# Mutations in a minibinder against a Chitinophagaceae fibronectin type III domain-containing protein

Target, a fibronectin type III domain-containing protein from Chitinophagaceae: MKALILLTGIALFTSGFISNEFDRSSTAVEKKAKPSNQHFNYFRAHRMANDASLNWSVGNPMDAASFMILFSYDSQYWYEVETIPATGASVYKYRDVTCQPGTTHYKIVAIQKDLSTVESTVEVVKIVKRG

Starting minibinder: SIEEIERQIRRVERPMRMLEEPLAEMARDGVKSERDRRRRRIYKRNLDRMGARRRELRRELRRERRAAQ

Nothing was tested at the bench, and all structures and effects on binding described here were computed.

## The edges of the interface

The first candidate carried Pro22→Ala in binder helix 1 and ranked far lower than the starting design. Proline and alanine both only grazed target Gln100, so little changed at the site itself. On helix 2, however, Arg39 lost contact with target Thr98, and Tyr43 lost its hydrogen bond to the Thr98 backbone. A new salt bridge between binder Arg11 and target Asp74 did not compensate. Proline tends to bend a helix, and its removal may have altered how the two helices met the target.

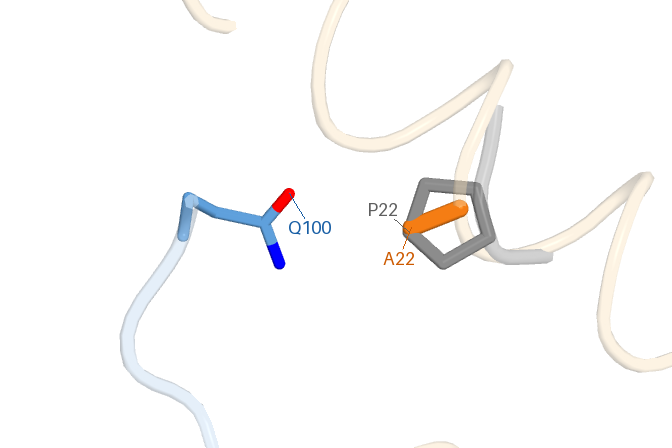
Pro22→Ala near target Gln100, with the old binder laid onto the new pose, the old side chain in gray, the new one in orange and target residues in blue. Throughout, dashed lines are the polar contacts of just the one model drawn; the description keeps to bonds found in a majority of the models.

Arg53→Tyr, in helix 2, came out far behind in the prediction. The arginine had lain against target Tyr77 and formed a hydrogen bond to it. The tyrosine instead met Ile10, in the target's hydrophobic N-terminal stretch, and the binder's pose shifted. Binder Arg38 gained a hydrogen bond to the backbone of target Arg95. A rigid aromatic ring was apparently a poor substitute for the long, flexible arginine beside Tyr77.

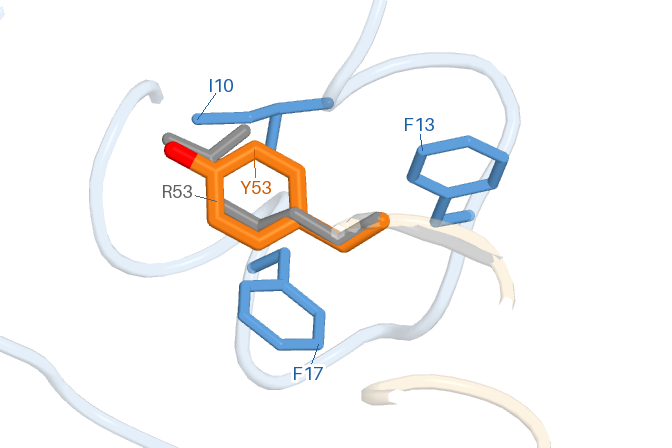
Arg53→Tyr with target Ile10, Phe13 and Phe17, the old binder laid onto the new pose.

The charge reversal Arg35→Asp, near the start of helix 2, was predicted to be tolerated, with no real change in rank. Arginine had formed a salt bridge with target Asp51 while sitting close to the like charge of target Arg95. Aspartate paired with Arg95 instead and kept the contact with target Val97, and binder Arg41 gained a salt bridge to target Glu82. Because this patch offers both charges, either sign could probably find a partner. The starting design remained the best design so far.

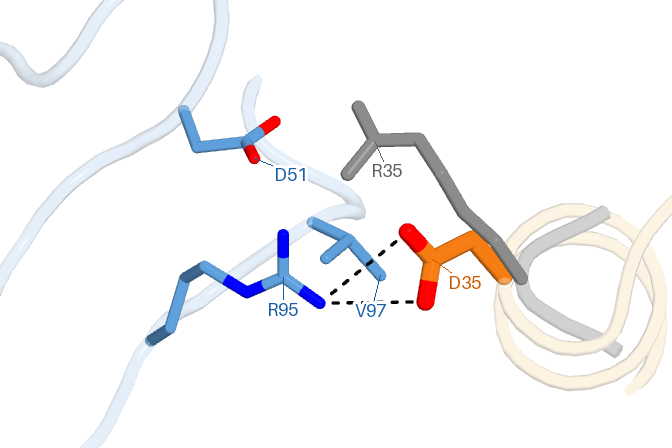
Arg35→Asp with target Asp51, Arg95 and Val97.

## Helix 1 and the target's Tyr73–Tyr79 segment

With Arg11→Val, the binder was predicted to bind more weakly. Arginine had rested against target Tyr77, whereas valine merely brushed target Asp74. Binder Leu19 gained contact with target Gln100, but binder Arg38 lost contact with target Val97. Valine may have been too short to engage the target's loop in this setting, and the mutation was dropped.

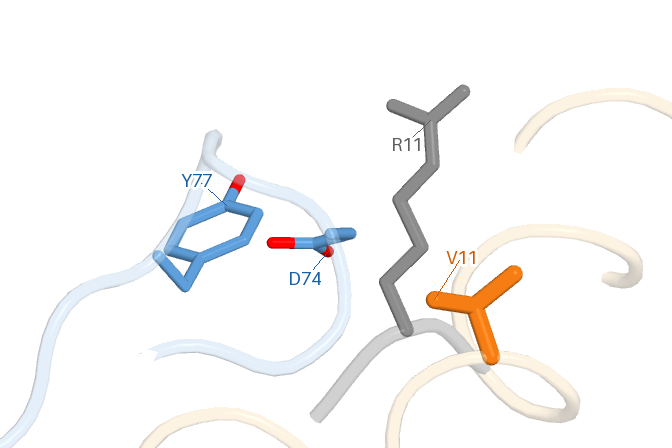
Arg11→Val with target Asp74 and Tyr77.

At the next position, Val12→Lys was predicted to be severely damaging. Valine had made only glancing contact with target Tyr79, and lysine was similarly marginal against Tyr77 and Tyr79. Elsewhere, binder Pro15 came away from target Tyr73, and binder Tyr43 no longer lay against target Gln100. Binder Arg35 moved away from the like charge of target Arg95 and binder Arg38 bonded to that residue's backbone, without rescuing the candidate. A long, charged side chain beside these aromatic rings may have disturbed the seating of helix 1.

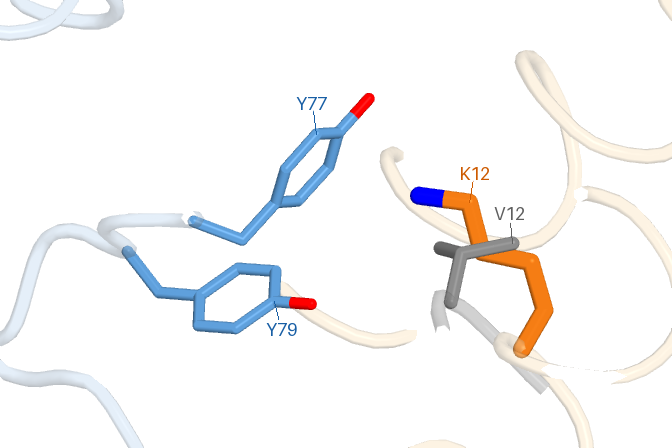
Val12→Lys with target Tyr77 and Tyr79.

Pro15→Gly ranked higher than the starting design. Proline had sat against target Tyr73, which glycine, having no side chain, hardly reached. Other contacts appeared: binder Arg11 formed a salt bridge with target Asp74, Arg38 bonded to the backbone of target Arg95, and Arg49 settled against target Tyr79. Binder Arg53 lost its hydrogen bond to target Tyr77. The new Arg11 and Arg38 interactions had also arisen in lower-ranked candidates, so neither alone explained the gain. Removing the proline ring may have let helix 1 settle more favorably. This candidate became the best design so far.

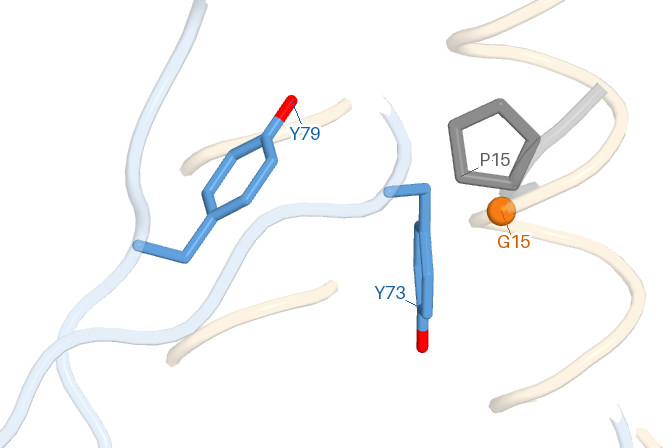
Pro15→Gly with target Tyr73 and Tyr79.

## The target loops around Gln100 and Asp74

Tyr43→Thr, made in helix 2 of the Gly15 design, ranked far lower than its parent. Tyrosine had covered target Thr98 and Gln100 and formed a hydrogen bond to Gln100, while the much smaller threonine only skimmed Thr98. The binder also lost the hydrogen bonds from the Met18 backbone to target Gln100 and from Arg39 to the backbone of target Val97. In this background, removing the ring appeared to loosen the hold of both helices on the loop, and Tyr43 was kept.

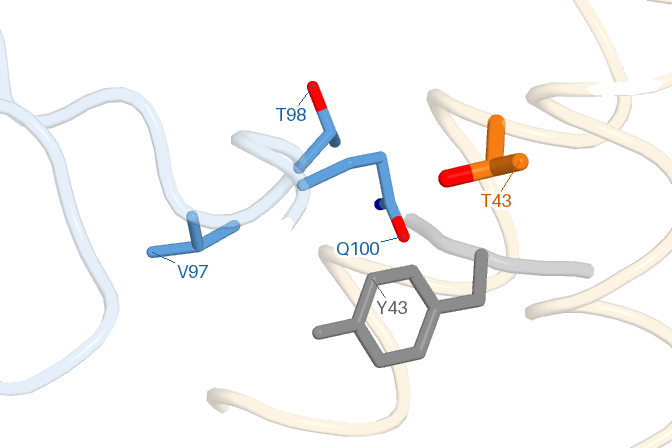
Tyr43→Thr with target Val97, Thr98 and Gln100.

Arg11→Ile came out ahead of the Gly15 design in the prediction. The salt bridge to target Asp74 gave way to close nonpolar contact with the same residue, and the binder's Met18 backbone lost its hydrogen bond to target Gln100. An exposed salt bridge often contributes little because both partners are well hydrated when apart, so a snug aliphatic side chain may have served better. Isoleucine reaches slightly farther than valine, but valine had been tried with Pro15 still present, so size and background could not be separated. The design with Ile11 and Gly15 became the best design so far.

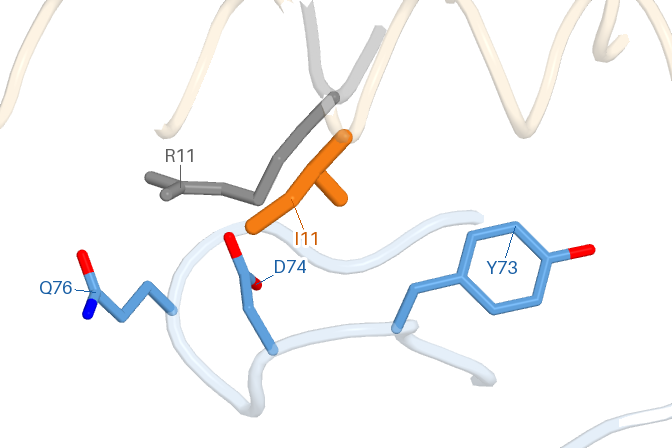
Arg11→Ile with target Tyr73, Asp74 and Gln76.

## The target's strands and neighboring loops

Arg49→Thr, in helix 2, ranked about level with the best design so far. Threonine lay against target Tyr79 as arginine had, although binder Ile11 lost its contact with target Asp74. Arg49 had formed a salt bridge with target Glu80 in the starting design, but that pairing was already absent from this candidate's parent. The charge therefore seemed dispensable. The mutation was not carried forward.

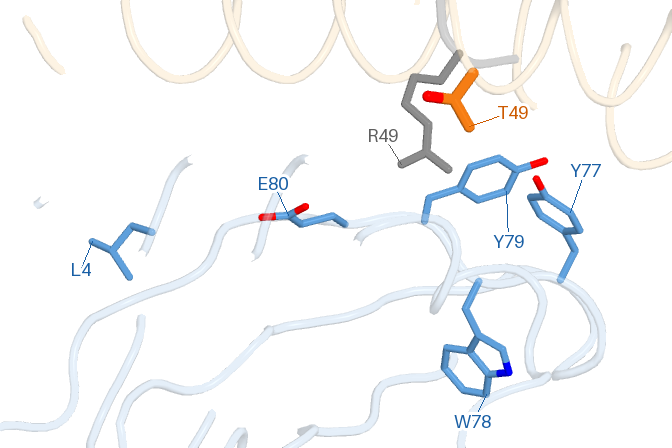
Arg49→Thr with target Tyr77, Trp78, Tyr79 and Glu80.

The prediction was likewise essentially unchanged by Arg38→Met. This helix 2 arginine had formed a salt bridge with target Glu82 and hydrogen bonds to target Tyr94 and the Arg95 backbone. Methionine, similarly long but nonpolar, made only faint contact with Glu82, Tyr94 and Val97. The contacts did not explain why losing this network cost so little, though the price of stripping water from its polar groups may have offset its value. Arg38 was retained.

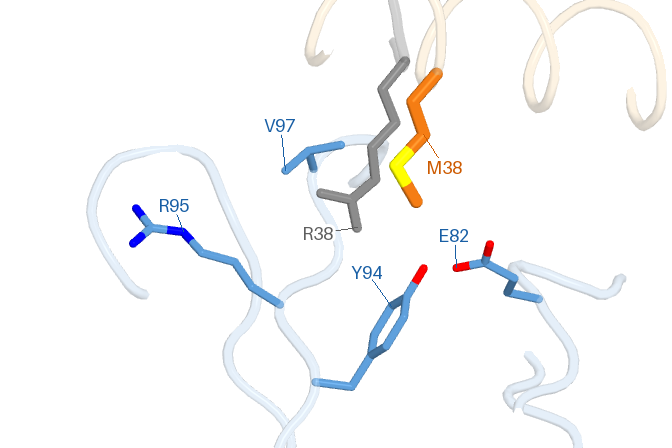
Arg38→Met with target Glu82, Tyr94, Arg95 and Val97.

Arg49→Asn came out neither ahead nor behind. The short, neutral amide kept the contact with target Tyr79, and no other contacts changed. As with threonine, the result suggested that reaching this ring required neither arginine's length nor its charge. The best design so far stayed the same.

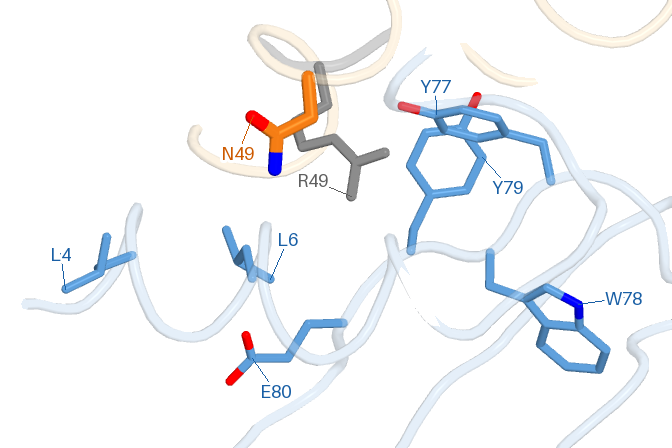
Arg49→Asn with target Tyr77, Trp78, Tyr79 and Glu80.

Near the start of helix 1, Arg7→Asp was predicted to be neutral and was not adopted. Arginine had only just reached target Gln76, and aspartate made no lasting contact with the target. The position presumably lay too far outside the interface for a reversal of charge to matter.

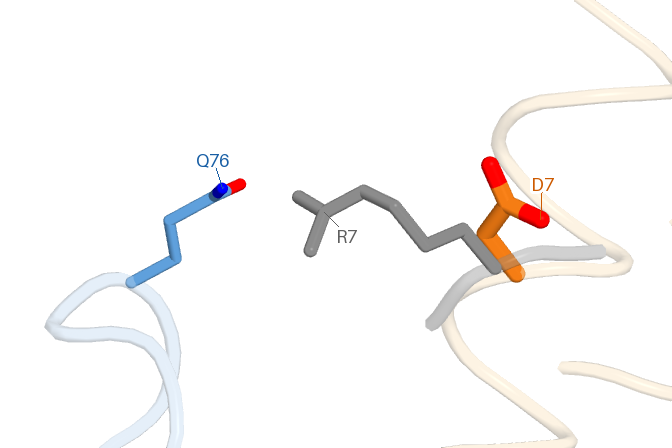
Arg7→Asp near target Gln76.

The candidate with Arg41→Lys was predicted to bind about as tightly as its parent. This helix 2 arginine had been at the limit of contact with target Glu82, and lysine had no consistent partner on the target. The mutation preserved the positive charge and gave up very little, which probably accounted for the result. It was not kept.

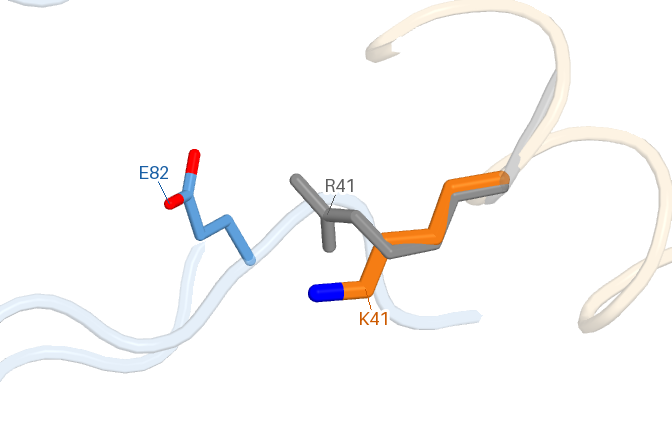
Arg41→Lys near target Glu82.

Arg49→Val also left the rank about where it was. Valine rested on target Tyr79 in place of arginine, and binder Tyr43 regained its hydrogen bond to the backbone of target Thr98, with no net benefit. Charged, polar and nonpolar side chains had now all made the Tyr79 contact with similar outcomes, marking position 49 as permissive. Arginine stayed in place.

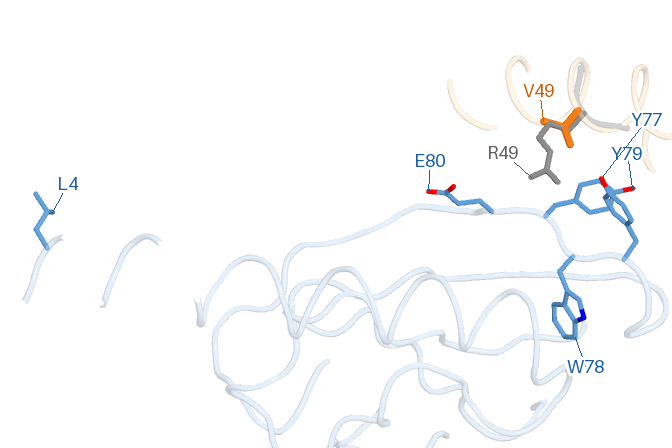
Arg49→Val with target Tyr77, Trp78, Tyr79 and Glu80.

## Helix 2 and the Val97–Gln100 loop

Arg39→Lys was predicted to be tolerated, without any advantage. Arginine had leaned on target Val97 and bonded to its backbone. Lysine lost that bond but lay along both Val97 and Thr98. Binder Ile11 lost contact with target Asp74, and binder Arg35 lost both its salt bridge to target Asp51 and its unfavorable proximity to target Arg95. These changes may have roughly canceled, with the aliphatic stem common to both residues maintaining contact with the loop. Arg39 was retained.

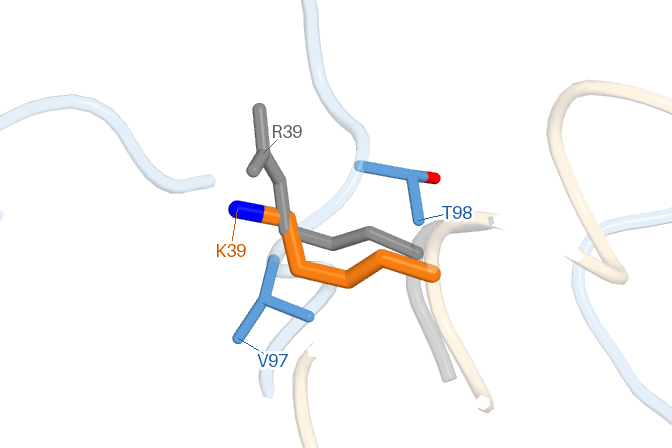
Arg39→Lys with target Val97 and Thr98.

Tyr43→Thr, this time made in the design with both Ile11 and Gly15, ranked about the same as its parent. Threonine again gave up the tyrosine's interactions with target Gln100 and scarcely reached Thr98, and binder Arg39 again lost its hydrogen bond to the target's Val97 backbone. Here, binder Met50 gained contact with target Tyr73, and binder Arg35 moved away from target Arg95. These adjustments may have compensated, and the Met18 backbone bond lost in the earlier attempt was already absent from this parent. The two parents differed only at position 11, however, and the contacts did not fully explain such different outcomes. The mutation was not adopted.

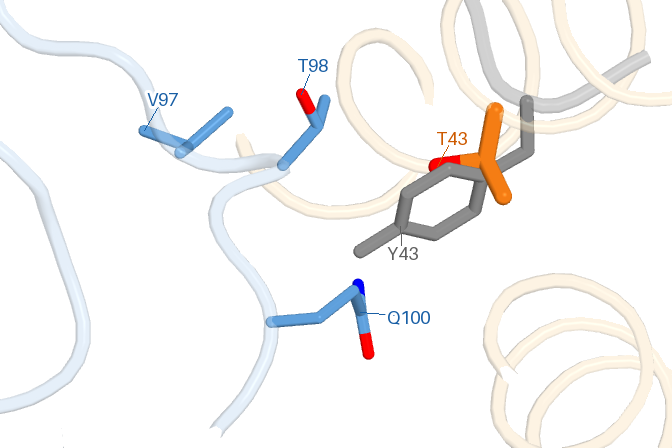
Tyr43→Thr in the Ile11 background, with target Val97, Thr98 and Gln100.

## What the target wants from a binder

The best design overall carried Arg11→Ile/Pro15→Gly. It ranked far higher than the starting design, and its interface was predicted with confidence.

Final minibinder: SIEEIERQIRIVERGMRMLEEPLAEMARDGVKSERDRRRRRIYKRNLDRMGARRRELRRELRRERRAAQ

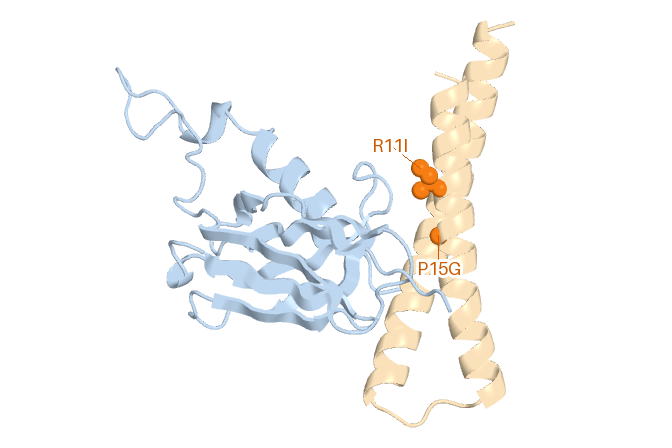
The whole final complex, with the target in pale blue, the binder in pale orange and the side chains that differ from the start as orange spheres.

The predictions favored a binder with helix 2 laid across the target's strands. Nonpolar Ile42 met target Val81 and Thr98, and Met50 met Phe71 and Tyr79. Polar Arg45 and Asn46 bonded to the target backbone, Arg45 at Glu80 and Val81 and Asn46 at Glu80. On helix 1, Met18 lay against target Tyr73 and Gln100, and Gln8 bonded to Gln76. These positions were never mutated, so their preferences are inferred from the modeled contacts alone.

Among the mutated binder positions, the predictions favored glycine over proline at 15 and, alongside it, isoleucine at 11 against target Asp74. They supported arginine at 53 beside target Tyr77 and a long side chain, arginine or lysine, at 39 beside Val97. Tyrosine was the safer choice at 43, facing target Thr98 and Gln100, although its importance depended on the background. Positions 7, 35, 38, 41 and 49 accepted every replacement tried, and even the salt bridges at 35 and 38 could be exchanged or removed at little predicted cost.

The predictions argued against alanine at 22, lysine at 12, tyrosine at 53 and valine at 11, each tried only in the starting design. Pro22 and Val12 hardly contacted the target, yet replacing them was predicted to be very costly, so a sparse contact did not mean that a position was free to change.